# Recognizing the surface of HPr with a minibinder

A protein surface that mixes exposed hydrocarbon with charged and polar groups poses a double problem. A partner must shield the nonpolar side chains from water while replacing the hydrogen bonds of any polar groups it buries. The target here, the phosphocarrier protein HPr from Vallitalea, presented such a surface to a 93-residue minibinder.

Target sequence: MINMLIKEVVLKYDFHARPCAYFVNQASKFQSSITIIAEDKSVNAKSIISVLTSELVKDDRIKIIIDGIDENKAMQKLMHLIQDPLEKDW

Starting binder sequence: SKAAEFRDELLAADVPGFGAIVENDDGTVTLAFEDDDDDGRKEVFLVQLDEDGELLDVTVFDVRERRARFNNAVVEVDDDDTVYLYSASELLQ

Predicted structure:
């Protein structure tokens, strides 16, 4: 039985250094494992090097897979970040 | 070293804004990225990673300060706006 959350989303902006750093910083605050699937490649969302080198750009279709005790809160936060690039907080 | 491996990955992927990287004495890695904000001002992001490349800490560095300490590393910006990173042990010399 799958006990994880999976959502598909189309990126609204390029994940260059600034949005990438914010996204990874937020993802790192959750205990759940967080994986991005892009063009069949698996990317650890808590690894800033992995996210930066994955070349995530606007209009890319990705999957976000979250598995852990705080997976619902993590998915809610991260989907919001992907869909509203103006929200940022350090 | 882990810093050399991460540097090679960033360069191979032609990651925009990659500025500098240093390996700290405790095995963590400090990394600097440059990006422009919405007003076109240069921003520097300082990132501390564990030995597996996962994020430990991140902050935005104000380049007008010219020098700051971030965990085990020091960032410095010269007159040409070039960003340098030093481990804390390199600064004891």
């Amino acid at each position: 039985m799958i006990n994880m959350l999976i959502k598909e989303v189309v990126l609204k902006y390029d994940f260059h250094a600034r949005p990438c750093a914010y996204f990874v910083n937020q993802a790192s605050k959750f205990q759940s494992s967080i994986t991005i699937i892009a063009e069949d490649k698996s990317v650890n969302a808590k690894s800033i090097i992995s996210v930066l080198t994955s070349e995530l750009v606007k209009d890319d279709r990705i999957k976000i897979i979250i598995d852990g005790i705080d997976e619902n809160k993590a998915m809610q936060k991260l989907m919001h970040l992907i869909q509203d690039p103006l929200e940022k907080d350090w | 070293s882990k810093a050399a491996e991460f540097r090679d990955e960033l360069l191979a992927a032609d990651v925009p804004g990659f500025g500098a990287i240093v390996e700290n004495d405790d095995g963590t890695v400090t990394l600097a990225f440059e990006d422009d904000d919405d007003d076109g001002r240069k921003e520097v992001f300082l990132v501390q990673l564990d030995e597996d490349g996962e994020l430990l800490d991140v902050t935005v560095f104000d380049v007008r300060e010219r020098r700051a300490r971030f965990n085990n590393a020091v960032v410095e910006v010269d007159d040409d706006d070039t960003v340098y990173l030093y481990s804390a042990s390199e600064l004891l010399q």

On the target, I48, I49, L52 and T53 formed a largely nonpolar helical patch beside a loop carrying K46 and S47. Another helix displayed A17, R18, A21, Y22, V24 and N25, with H16 just before it.

Each mutant was made from, and compared with, the best design so far, called the reference. All structures and outcomes were computed rather than measured, by predicting each complex and scoring its interface.

## L10F and L55V

Binder L10, in the first helix, touched target I49. Binder L55, in a loop, lay against target V24 and N25 and shared a backbone hydrogen bond with K46. The double mutant scored below the starting design.

F10 reached target I48 as well as I49, and V55 also met I48, but the binder shifted and the bond to K46 disappeared. The altered shapes may have unsettled the fit, though neither mutation could be blamed alone.

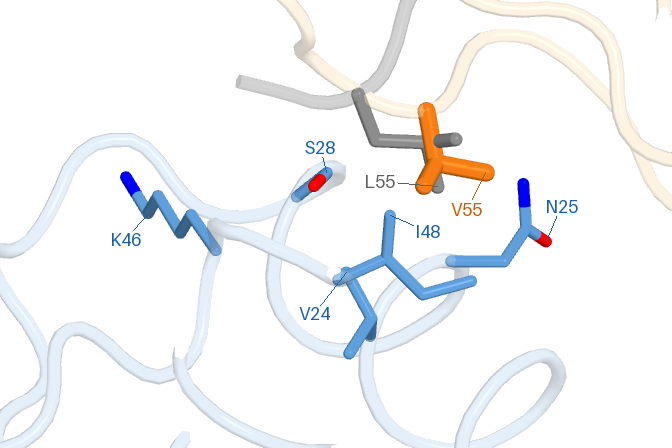
L55V beside target V24, N25, K46 and I48, with the old side chain gray, the new one orange and target residues blue. Dashes in these pictures mark polar contacts in a single prediction; the text follows the consensus of the predictions, so the two can differ.

## L10V

Binder L10, resting on target I49, was next shortened to valine. This mutant was expected to be a weaker binder than the reference.

V10 still touched I49, but binder E54 lost its hydrogen bond to target N44, and binder V58 left target N25. The smaller side chain may have subtly changed how the binder sat.

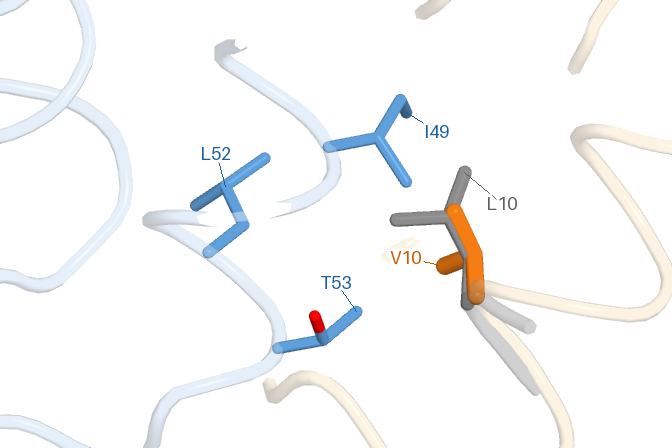
L10V with target I49, L52 and T53.

## A13L and V15L

Binder A13, in the first helix, touched target T53, while V15 in the following loop touched target L52 and T53. With leucine at both positions, the mutant scored far below the reference.

No reliable arrangement of the complex was predicted, so new contacts could not be read. Crowding against the target helix was plausible, from either leucine or both.

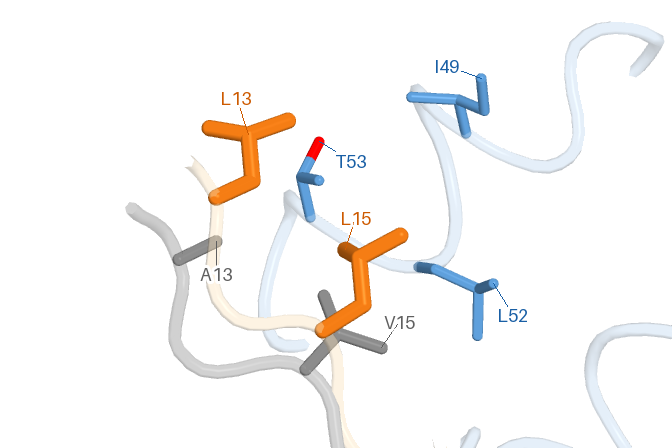
A13L and V15L laid onto the reference pose, near target I49, L52 and T53.

## V47Y

On the binder's third strand, V47 met target I48. Tyrosine here scored about level with the reference and was not kept.

Y47 retained I48, reached target A21 and hydrogen-bonded to the backbone of target A17. The added contacts brought no evident benefit, perhaps because burying a hydroxyl cost about as much as its new bond returned.

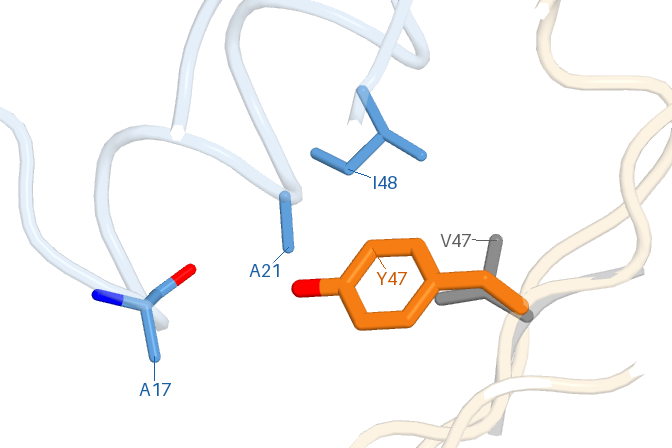
V47Y among target A17, A21 and I48.

## F45V

Binder F45, on the same strand, lay against target R18 and W90. The valine mutant scored above the starting design and became the reference.

V45 touched target A17 and R18. Nearby, binder D35 gained contact with target H16 and a hydrogen bond to the A17 backbone, and binder E43 settled against R18. Removing the ring probably let these polar groups approach more closely, outweighing the lost W90 contact and the lost bond from binder E54 to target N44.

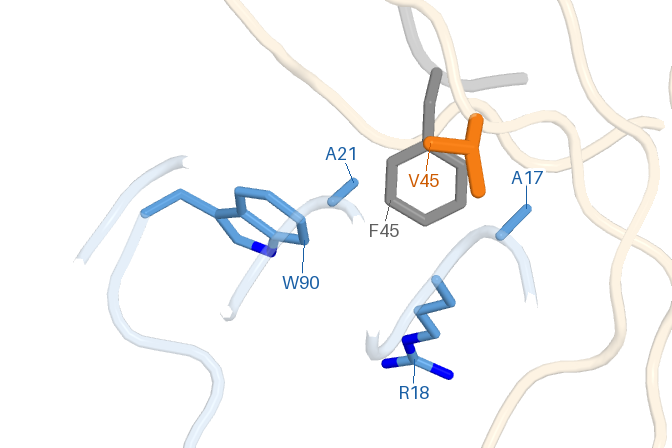
F45V with target A17, R18, A21 and W90.

## L31M

Binder L31, on the second strand, only grazed target I49. Exchanging it for methionine made no appreciable difference to the score, and leucine stayed.

The flexible M31 made fuller contact with I49. Other binder side chains already covered that residue, which may have left little to gain.

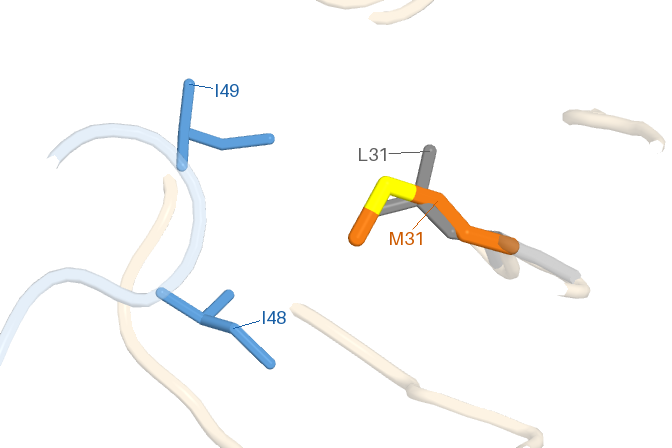
L31M beside target I48 and I49.

## V58Y

On the fourth strand, binder V58 touched target N25 and W90. With tyrosine there, the design was expected to be a stronger binder, and the mutation was carried forward.

Y58 lay across target A21, Y22 and N25, while binder V60 traded target W90 for R18. A broad ring probably covered this helix face more fully than valine could.

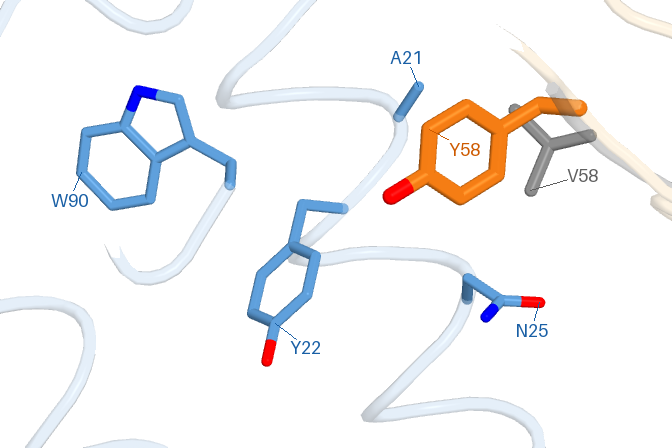
V58Y with target A21, Y22, N25 and W90.

## E9L

Binder E9, in the first helix, leaned on target I49. Its replacement by leucine scored much like the reference and was set aside.

L9 touched the same residue, while binder D35 lost its packing against target A17. The methylene groups of glutamate may already have supplied all the nonpolar contact that was useful here.

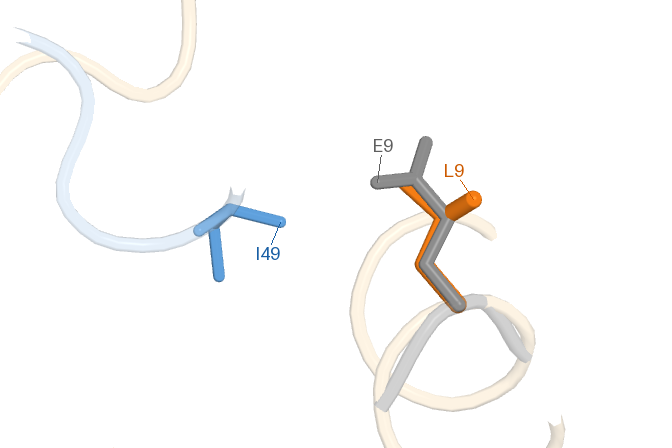
E9L next to target I49.

## D36E and L49A

Binder D36, on the second strand, brushed target H16, and binder L49, on the third, touched target I49. The mutant carrying both changes scored above the reference and replaced it.

E36 had no persistent target contact, and A49 scarcely reached target I48. However, the backbone of binder G53 gained hydrogen bonds to target S47 and the I48 backbone. Binder L31 also met target I49, which binder E9 and L10 released. Removing leucine's bulk plausibly let the loop close in, but neither mutation was tested alone.

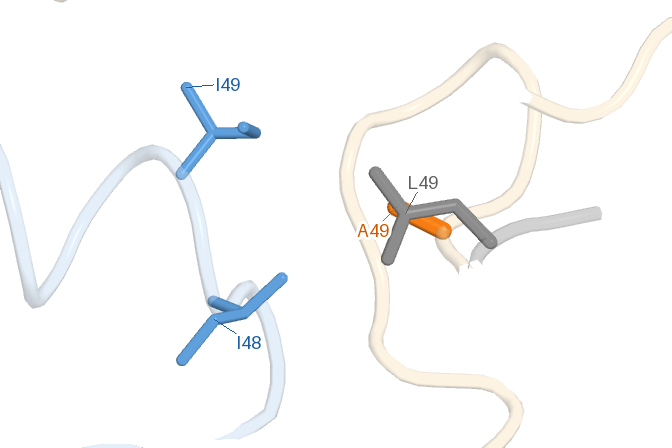
L49A facing target I48 and I49.

## D35P

Binder D35, on the second strand, hydrogen-bonded to target H16 and to the backbone of A17 and R18. Proline in its place left the expected binding about unchanged, and aspartate was retained.

P35 made no lasting contact, and binder E43 no longer lay against target R18. The contacts did not explain this tolerance, although aspartate's bonds may only have repaid the cost of removing its charge from water.

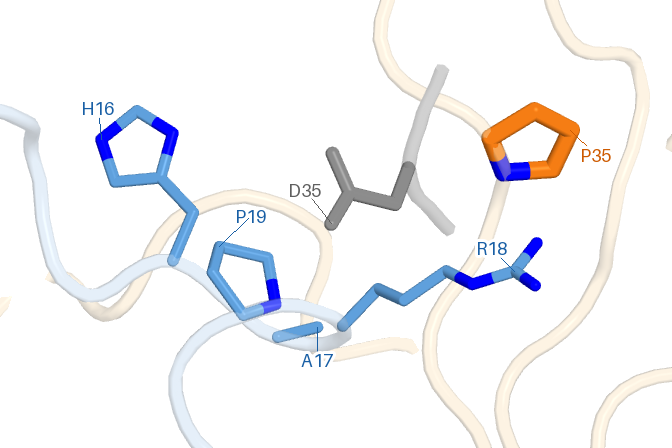
D35P near target H16, A17, R18 and P19.

## V45H and V60M

Binder V45 touched target A17 and R18, and binder V60, on the fourth strand, also touched R18. Histidine and methionine at these respective positions gave what was expected to be a much weaker binder.

H45 kept only R18, and M60 found no steady partner. Binder Y58 lost target Y22, and a backbone hydrogen bond between binder G53 and target I49 disappeared. The larger side chains may have propped the surfaces apart, though their separate effects were unresolved.

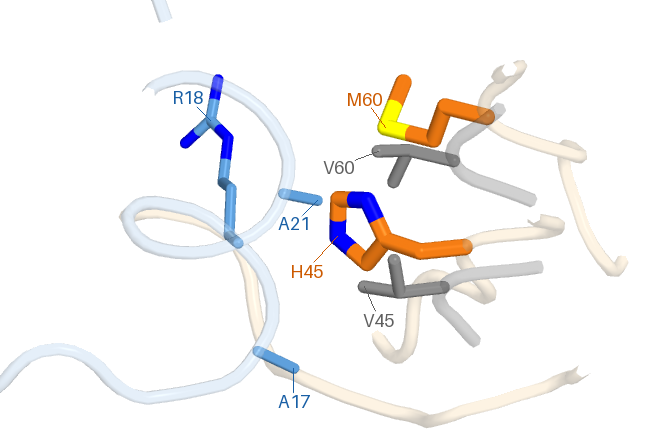
V45H and V60M around target A17, R18 and A21.

## E54N

The binder's loop residue E54 hydrogen-bonded to target N44 and lay along K46 and S47. The asparagine mutant scored on a par with the reference, which stood.

N54 only skimmed those residues, and the bond from binder G53 to target I49 was lost. Glutamate's contacts apparently contributed little, perhaps because water competed for them.

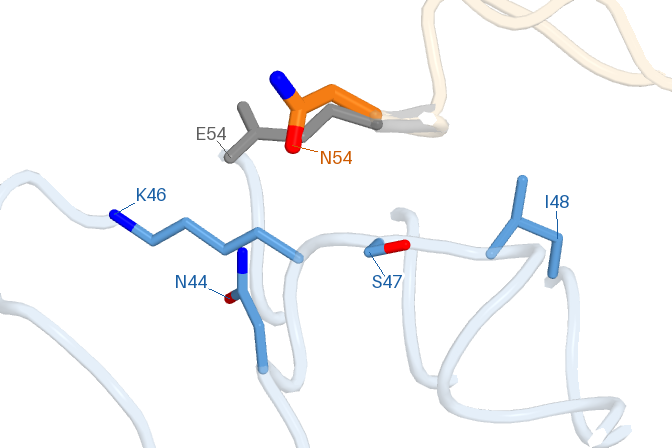
E54N with target N44, K46, S47 and I48.

## Y58F

Binder Y58 covered target A21, Y22 and N25. Phenylalanine, which lacks the hydroxyl, was expected to bind about equally well, and tyrosine remained.

F58 preserved the same contacts, suggesting that the ring accounted for the earlier advantage over valine.

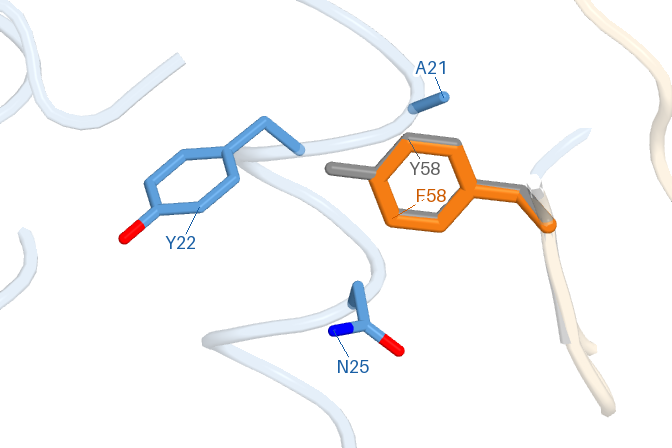
Y58F against target A21, Y22 and N25.

## A13S and F33W

Binder A13 touched target T53, while F33, on the binder's second strand, bridged target A17 and L52. Introducing serine and tryptophan together put the score below that of the reference.

Both new residues kept their predecessors' partners, but binder G53 lost its bond to target I49. That loss had been tolerated in E54N, so it was an insufficient explanation. Added polarity at position 13 or bulk at 33 may have contributed.

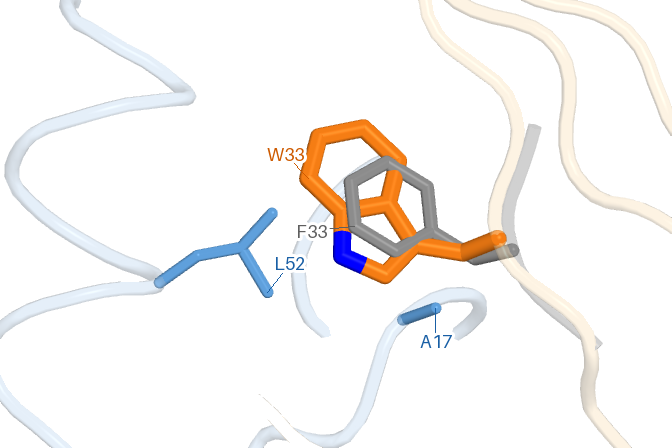
F33W with target A17 and L52.

## L55E

In the reference, binder L55 nestled among target V24, N25 and I48, its backbone bonded to that of K46. The glutamate mutant scored far below the reference.

E55 instead lay against target S47 and I49, hydrogen-bonding to S47 and the backbone of I48 and I49. Leucine's contacts vanished, as did the bond from binder G53 to target I49. The carboxylate probably avoided leucine's largely nonpolar seat and competed with the binder's own loop for the start of the target helix.

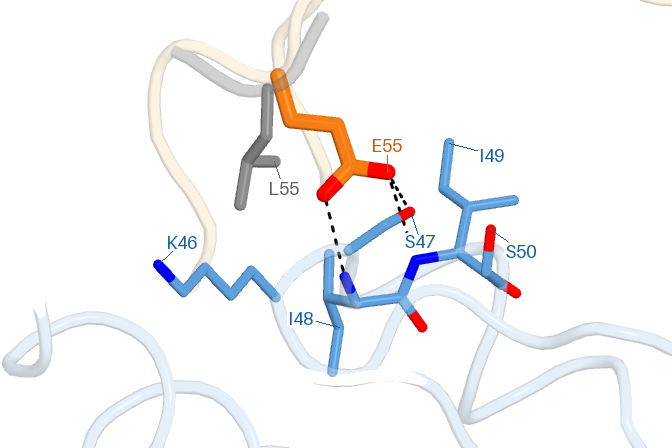
L55E, with the old binder laid onto the new pose, near target K46, S47, I48 and I49.

## F6Y

Binder F6, in the first helix, rested on target I49. With tyrosine the score was essentially unmoved, and the mutation was not adopted.

Y6 held the same contact, and its hydroxyl apparently found nothing useful on the target.

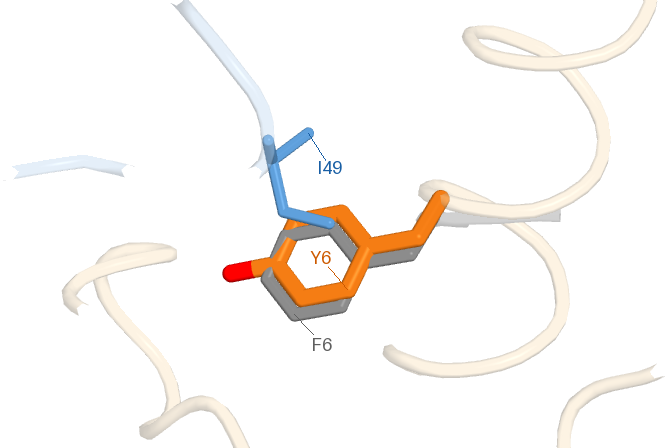
F6Y beside target I49.

## The design with D36E, F45V, L49A and V58Y

The best design overall carried these four mutations. It scored far above the start, and its interface was predicted with confidence.

Final binder sequence: SKAAEFRDELLAADVPGFGAIVENDDGTVTLAFEDEDDDGRKEVVLVQADEDGELLDYTVFDVRERRARFNNAVVEVDDDDTVYLYSASELLQ

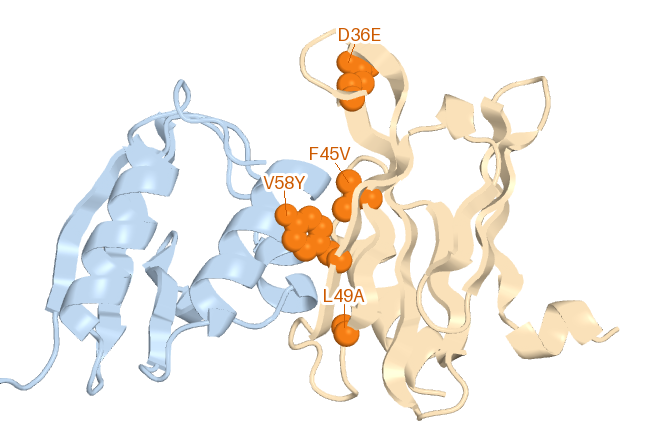
The whole final complex, with the target pale blue, the binder pale orange and side chains that differ from the start as orange spheres.

## What this target asked of a binder

The predictions favored close nonpolar cover of target I48, I49, L52 and T53, supplied by binder F6, A13, V15, L31, F33 and V47. Beside that patch, the backbone of binder G53 and L55 hydrogen-bonded to the target stretch from K46 to I49. The preferred arrangement had leucine at binder position 55 and a small residue at 49, although alanine there was tested only alongside D36E.

Against the other target helix, the predictions favored a compact valine at binder position 45 and an aromatic ring, tyrosine or phenylalanine, at 58. Binder V60 touched target R18, and binder E43 and D38 formed salt bridges with target R18 and K88, respectively, whose value went untested. The hydrogen bonds of binder D35 and E54 could each be given up with little predicted effect.

The changes to avoid in the binder were a negative charge at 55, valine at 10 in the starting background, and paired enlargements at 13 and 15 or at 45 and 60. The combinations L10F with L55V and A13S with F33W were also disfavored. Overall, side chains sized to let the surfaces meet appeared to matter more than additional side-chain hydrogen bonds.